# Swapping side chains on a minibinder for a MaoC-like protein

The target was a MaoC-like domain-containing protein from Pentapetalae, or possibly one domain of it: MLTKRLFSSSSASPNLFKIGSILKQTRTFTDADVLGYSELTHDANPLHFDAECAKDAGFNDRLVPGMLVASLFPRIIAAHFPGAIYVSQTLHFKLPVYIGEEIIAEVQATSIRRMKNKYIAKLSTKCIKCNGPLVIDGEATAMLPSLVIEPPNLASASS

The starting binder had 65 residues: QKKSPSSLALEEVMKEFFPEEYKKHKKKLRKSSGFRSQVFAKVNGSEKLARRFFRLYRKFFKEAQ

In silico complex, binder last:
Amino acid sequence: MLTKRLFSSSSASPNLFKIGSILKQTRTFTDADVLGYSELTHDANPLHFDAECAKDAGFNDRLVPGMLVASLFPRIIAAHFPGAIYVSQTLHFKLPVYIGEEIIAEVQATSIRRMKNKYIAKLSTKCIKCNGPLVIDGEATAMLPSLVIEPPNLASASS
Amino acid sequence: QKKSPSSLALEEVMKEFFPEEYKKHKKKLRKSSGFRSQVFAKVNGSEKLARRFFRLYRKFFKEAQ
Repeated sequence: MLTKRLFSSSSASPNLFKIGSILKQTRTFTDADVLGYSELTHDANPLHFDAECAKDAGFNDRLVPGMLVASLFPRIIAAHFPGAIYVSQTLHFKLPVYIGEEIIAEVQATSIRRMKNKYIAKLSTKCIKCNGPLVIDGEATAMLPSLVIEPPNLASASS
Repeated sequence: QKKSPSSLALEEVMKEFFPEEYKKHKKKLRKSSGFRSQVFAKVNGSEKLARRFFRLYRKFFKEAQ
């Protein structure tokens, strides 16, 4: 009997999003990224472009816009759950992120509730610097069409 | 050595759109972050000025690579 790959490998469950599941993305924001964001938003805040202005405000260098850093949270959800609707987000900006710093964005399921053909997930959302300090915390709610976690970086063309 | 892409772009915007203020204050523009913050406030107050600033910034950023 010919057994299809799908049926003969069905003993392995797909990765399912459940309470306590954590999804992460590591990111370093560059000058070019800040420029692109600022052009789109028309935000020429000197804190992002002038190091002396940033120093006068009590920072070590030019800042990555906090909302740009936070944009990773909905991106993580959209990448793993195509068609997800990002419903709400609270944000607290704890520490500055400087251009060139590596950060880790984390999204953790704290509650999942089923509604007919969708799932309502409450999420803890955090950004940390790679050396550990918390940069952003907050909470989000997303409507997911499925709990199956799609791998966000499965590209058949790697060039 | 204080010629960052942002300082070059800001100076060109000021020279182009506020030429009399530029003549009077070009040394302050280069040396005073407080004065530059005031110029940035004018840039942020105008979509036209902001677009010009960013186009110049991108040019000077590319040249600095």

The site on the target combined acidic residues (D31, E39, D43, D50, E52, D56) with nonpolar ones (L35, A44, P46, F49) and a histidine, H42. The binder faced it mainly with helices 3 and 4. All structures and binding outcomes here were predicted by computation, and none was measured. Every swap was made in the binder, on the best design so far.

## 1. F53->L

F53->L in helix 4 was a predicted loss for binding. The phenylalanine had rested against the target's A44, and the mutant could not be placed reliably. The smaller leucine may have failed to fill the ring's space.

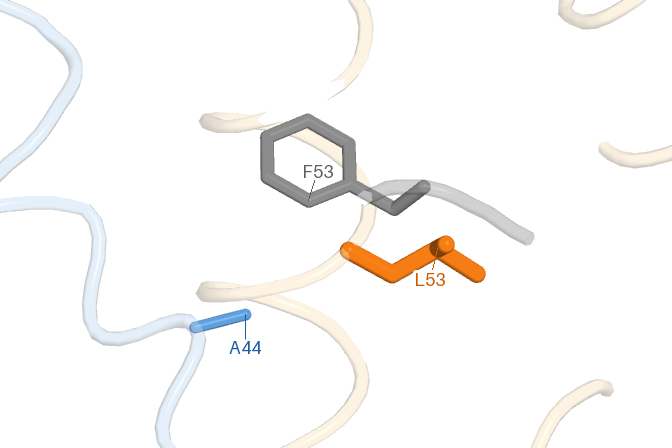
F53->L laid onto the earlier design's pose near target A44, with the old side chain gray, the new one orange and the target blue. Throughout, dashed lines are the polar contacts of just the one model drawn; the text follows the consensus of the predictions, so the two can differ.

## 2. S6->M

By the model's reckoning, the S6->M mutant bound about as well as the starting design, which was retained. In helix 1, serine had touched target F49 and hydrogen-bonded to its backbone. Methionine gave up that bond but lay against target F49 and D50, while binder F61 reached target A32. The added packing perhaps offset the lost bond.

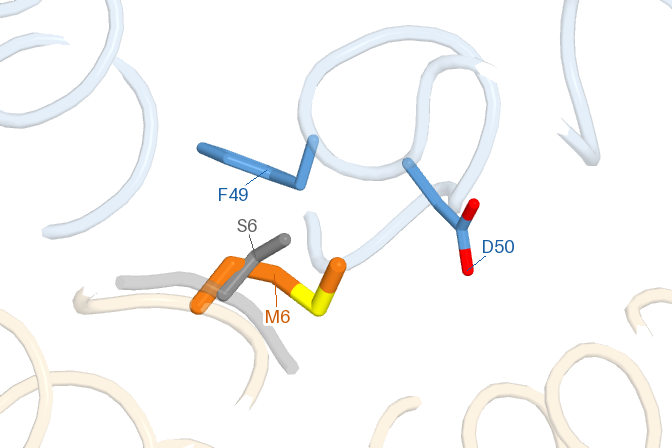
S6->M beside target F49 and D50.

## 3. R36->N

Under R36->N in helix 3, predicted affinity moved downward. Arginine had formed salt bridges with the target's D50 and E52. The mutant's position was uncertain, but a short, neutral asparagine could not have supplied the same charge pairing.

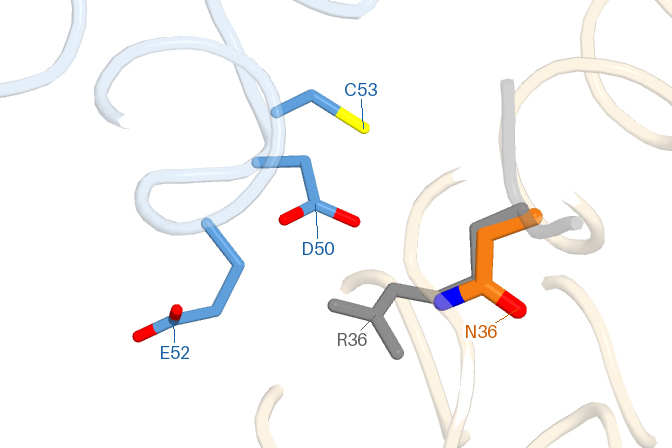
R36->N with target D50, E52 and C53.

## 4. R58->H

The computed binding call for R58->H was a loss. This helix 4 arginine had leaned on target L35 and formed a salt bridge with target E39. No dependable structure emerged, though histidine, shorter and mostly uncharged, probably served both roles poorly.

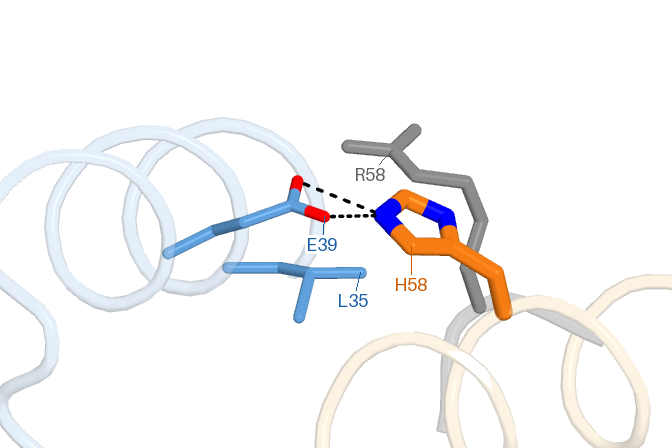
R58->H near target L35 and E39.

## 5. K2->E and R36->A

Together, K2->E and R36->A were a loss for modelled binding. Binder K2, in a loop, had made no lasting contact, whereas R36 had paired with target D50 and E52. Removing those salt bridges was the likelier cause, but the swaps were not separated and the new contacts remained unknown.

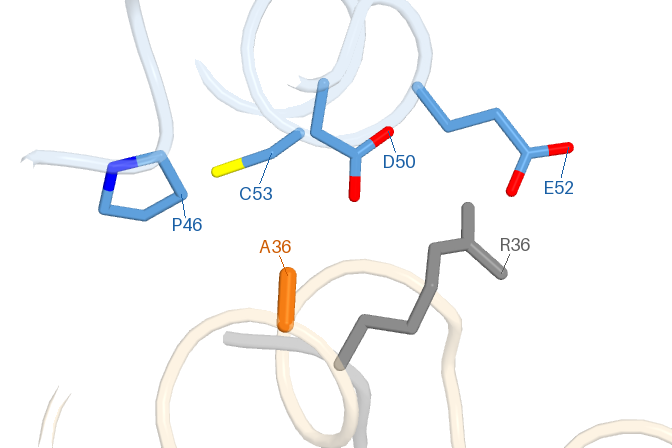
R36->A with target P46, D50, E52 and C53.

## 6. N44->V and Y57->F

The model judged the mutant with N44->V and Y57->F a weaker binder than the starting design. In helix 3, N44 had hydrogen-bonded to the backbone of target A44, and in helix 4, Y57 had nestled against target L35 and F49. Valine's side chain cannot form such a bond, and phenylalanine lacks tyrosine's hydroxyl. With no trustworthy arrangement to inspect, either could have been responsible.

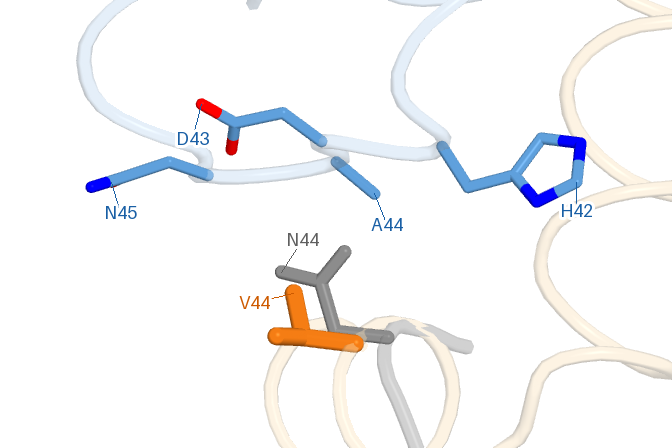
N44->V beside target H42, D43, A44 and N45.

## 7. S33->N and F54->S

With S33->N and F54->S, expected affinity fell. S33 in helix 3 had touched target E52 and C53 and hydrogen-bonded to target D56. F54 in helix 4 had sat among the target's L35, S38, E39, H42, D43, A44 and F49. A small serine plausibly left that space empty, although the mutant's placement was unclear and S33->N may have contributed.

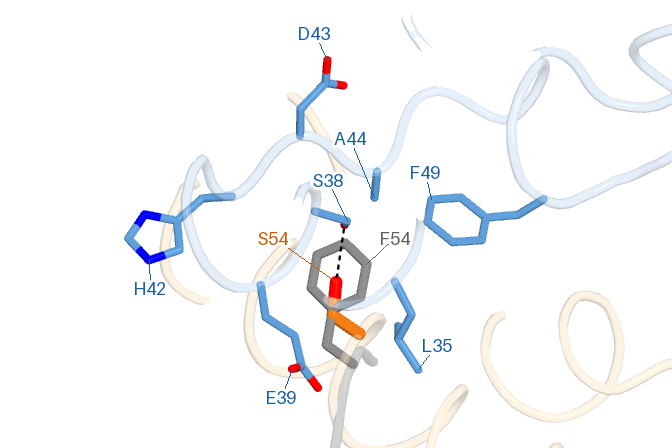
F54->S among target L35, S38, E39, H42, D43, A44 and F49.

## 8. F54->K and R58->N

The prediction for F54->K with R58->N was a loss. One swap put a charge where the ring had been surrounded by target residues, and the other removed the arginine paired with target E39. Either could have hurt, and the model settled on no clear complex.

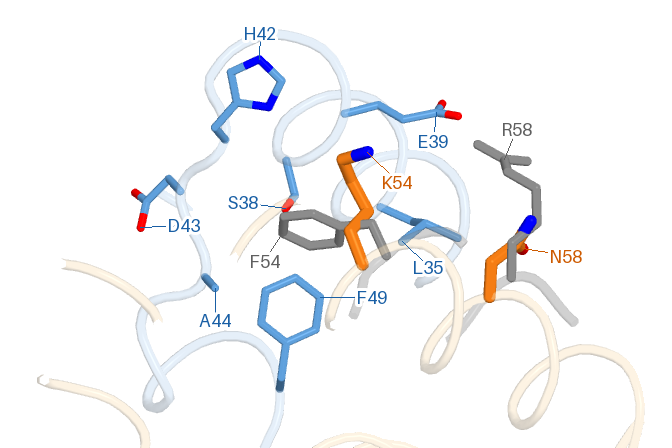
F54->K and R58->N with target L35, S38, E39, H42, D43, A44 and F49.

## 9. S37->A and R51->I

S37->A with R51->I was a predicted gain for binding, and both were carried forward. In helix 3, serine had grazed target P46 and C53, and alanine only brushed the latter. In helix 4, arginine had lacked a steady partner, whereas isoleucine settled against target H42. Binder A50 also met that histidine, and binder F61 reached target A32. Nonpolar packing around the histidine may have helped, as may alanine's preference for helices, but neither swap was tested alone.

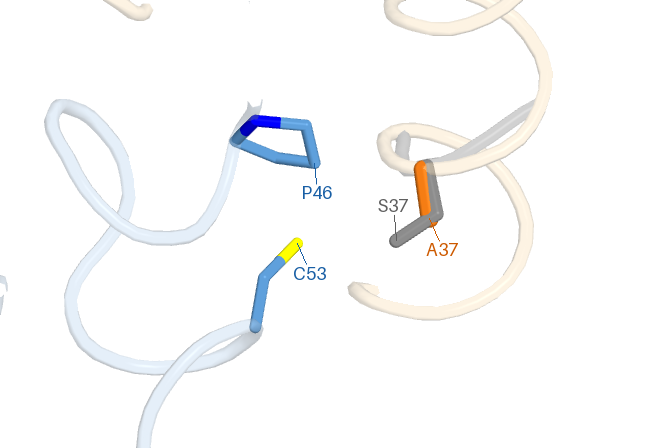
S37->A near target P46 and C53.

## 10. N44->Y

As modelled, the N44->Y mutant was a far weaker binder than the best design so far, and it found no convincing fit. The bulky ring probably could not reproduce asparagine's hydrogen bond to the backbone of target A44, a reading also consistent with the earlier valine mutant.

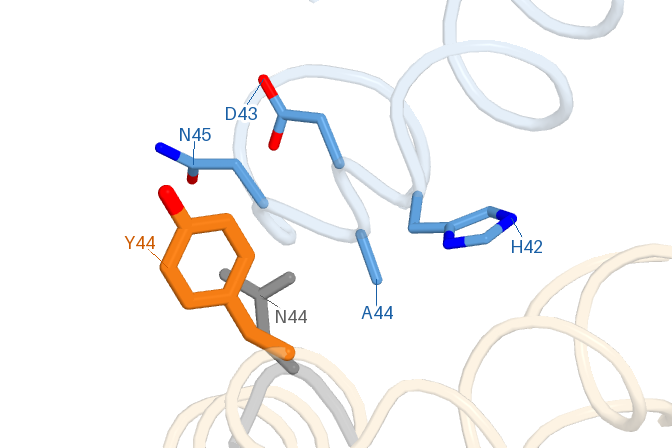
N44->Y beside target H42, D43, A44 and N45.

## 11. F54->L

Under F54->L, predicted affinity moved sharply upward, and the swap was kept. Leucine held on to the target's S38, E39, H42 and F49 but let go of its L35, D43 and A44. Binder N44 gained a hydrogen bond to target D43, binder F53 met target F49, and binder R58 added packing against target E39. Meanwhile, binder F40 and A50 parted from target A44 and H42, respectively.

A smaller but still hydrophobic side chain may have let its neighbours seat better. Serine and lysine, each tried alongside another swap, had lacked that hydrophobic character.

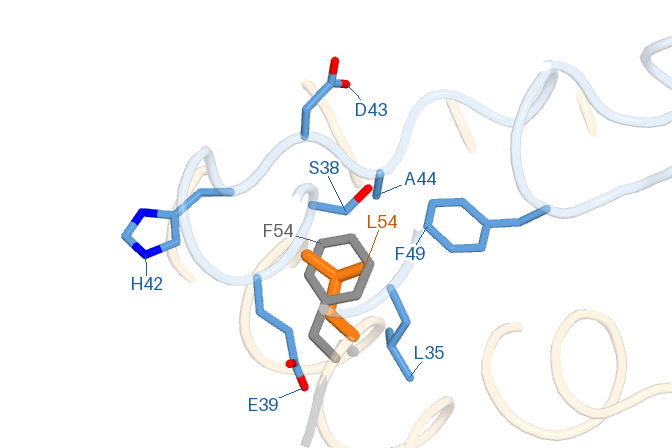
F54->L among target L35, S38, E39, H42, D43, A44 and F49.

## 12. S33->H and I51->N

The model's call for S33->H with I51->N was a loss. Histidine kept the hydrogen bond to target D56 but left target E52 and C53. Asparagine still touched target H42 and hydrogen-bonded to it, while binder E47 lost its own bond to that residue. Binder S6 shifted from target F49 to D50, and binder F40 met target C53. The new interactions apparently did not repay those they displaced.

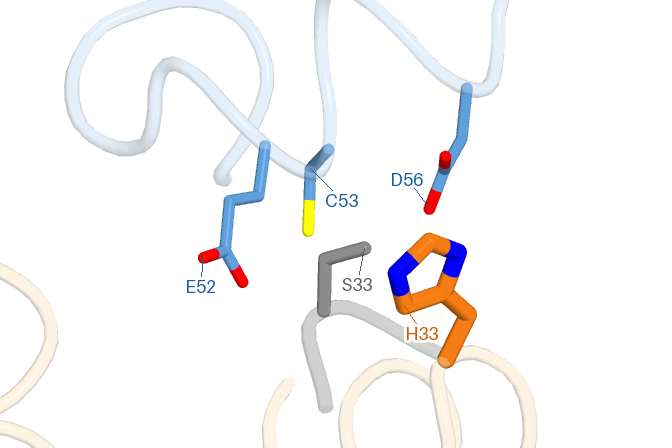
S33->H with target E52, C53 and D56.

## 13. L8->K and I51->R

L8->K with I51->R was a large loss for computed binding. Position 8 in helix 1 had no steady target contact before or after. The restored arginine touched target H42, as isoleucine had, and binder F61 lost target A32. These small contact changes did not explain so large a drop.

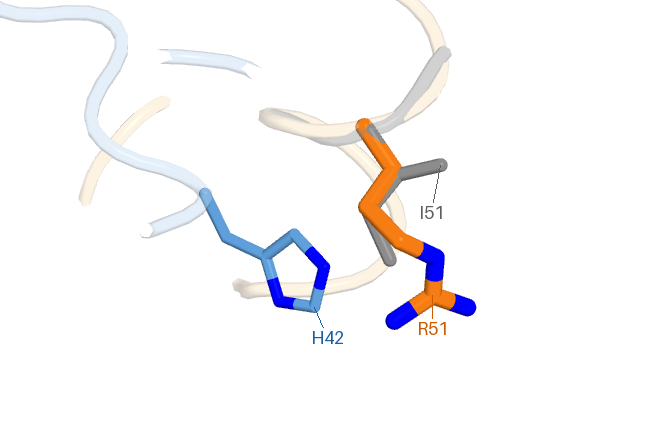
I51->R beside target H42.

## 14. R36->E and E47->I

The mutant carrying R36->E and E47->I was predicted to bind far more weakly than the best design so far. Glutamate likely repelled target D50 and E52, the arginine's former partners. In helix 4, isoleucine could not retain E47's hydrogen bond to target H42. Both explanations were inferences, since the mutant's geometry was unresolved.

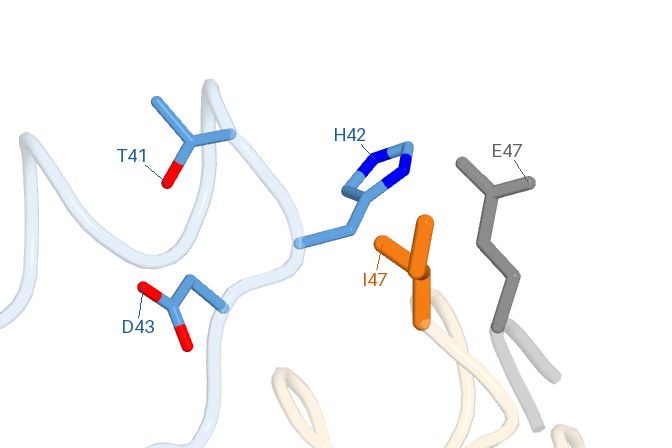
E47->I laid onto the earlier design's pose, with target T41, H42 and D43.

## 15. L49->K and R55->K

Under L49->K and R55->K, modelled affinity rose, and both swaps were adopted. Neither helix 4 position made steady contact with the target before or after, so contacts offered no explanation. Lysine may have suited an exposed position better than leucine, or added attraction to the acidic site.

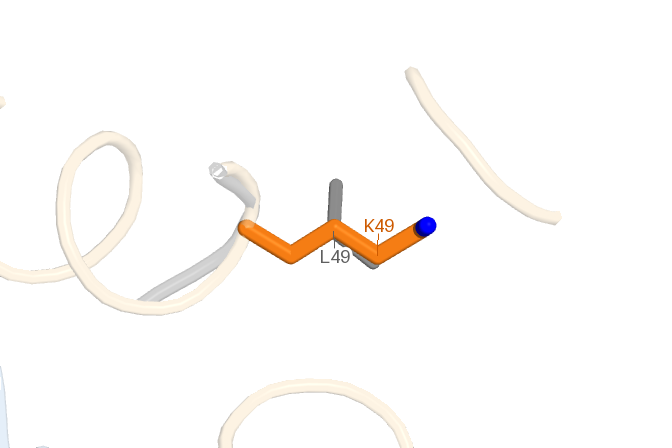
L49->K, with no target residue close enough to be drawn.

## 16. F61->Y

The predicted binding call for F61->Y in helix 4 was a large loss. Tyrosine stayed against target D31 and gained a hydrogen bond to it, but left target A32. Binder L10 met target D50, yet binder S6 lost its hold on target F49 and binder N44 its bond to target D43. Accommodating the hydroxyl may have shifted the binder at the expense of distant contacts.

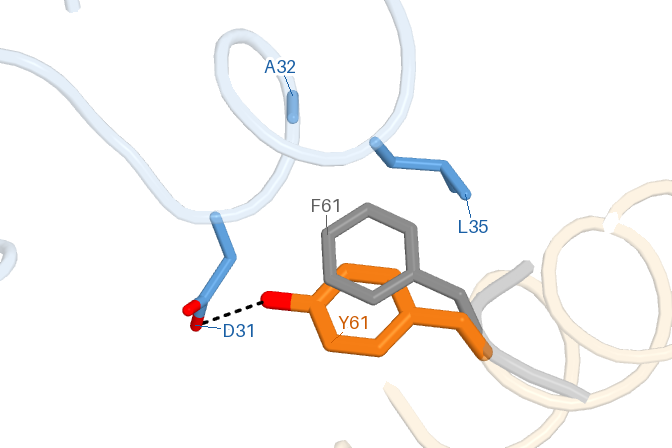
F61->Y near target D31, A32 and L35.

## The best design and what the target wanted

The best design came from mutant 15 and carried S37->A, L49->K, R51->I, F54->L and R55->K. It was predicted to bind far better than the start, with a confidently modelled interface.

Its sequence was: QKKSPSSLALEEVMKEFFPEEYKKHKKKLRKSSGFRAQVFAKVNGSEKKAIRFLKLYRKFFKEAQ

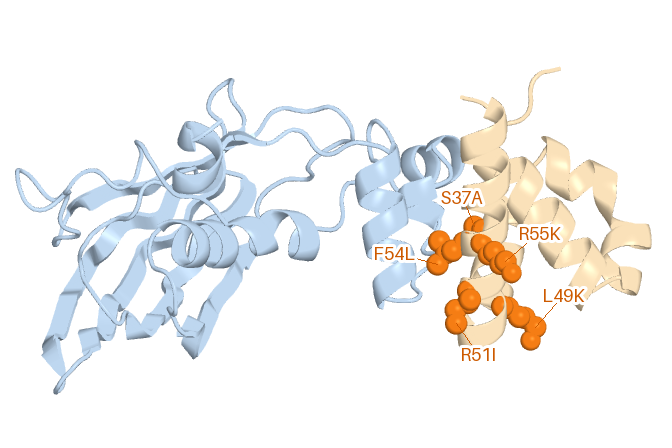
The final complex, with the target pale blue, the binder pale orange and side chains that differ from the start as orange spheres.

On binder helix 3, the predictions favored arginine at 36, facing target D50 and E52, and asparagine at 44, bonding to target D43 and the A44 backbone. Binder S33 and F40 supported these, as did S6 in helix 1, where methionine was also tolerated.

On helix 4, they favored nonpolar side chains of the appropriate size: leucine at 54, the clearest single gain, and phenylalanine at 53 and 61. Arginine suited 58, opposite target E39. Binder E47 and I51 met target H42, and binder Y57 covered target L35 and F49, though these three were tested only in paired swaps.

The predictions argued against removing the salt-bridging arginines, replacing binder N44 with a nonpolar or bulky residue, shrinking binder F53 to leucine or adding a hydroxyl to binder F61. Less directly, they also disfavored a polar or charged side chain at binder position 54.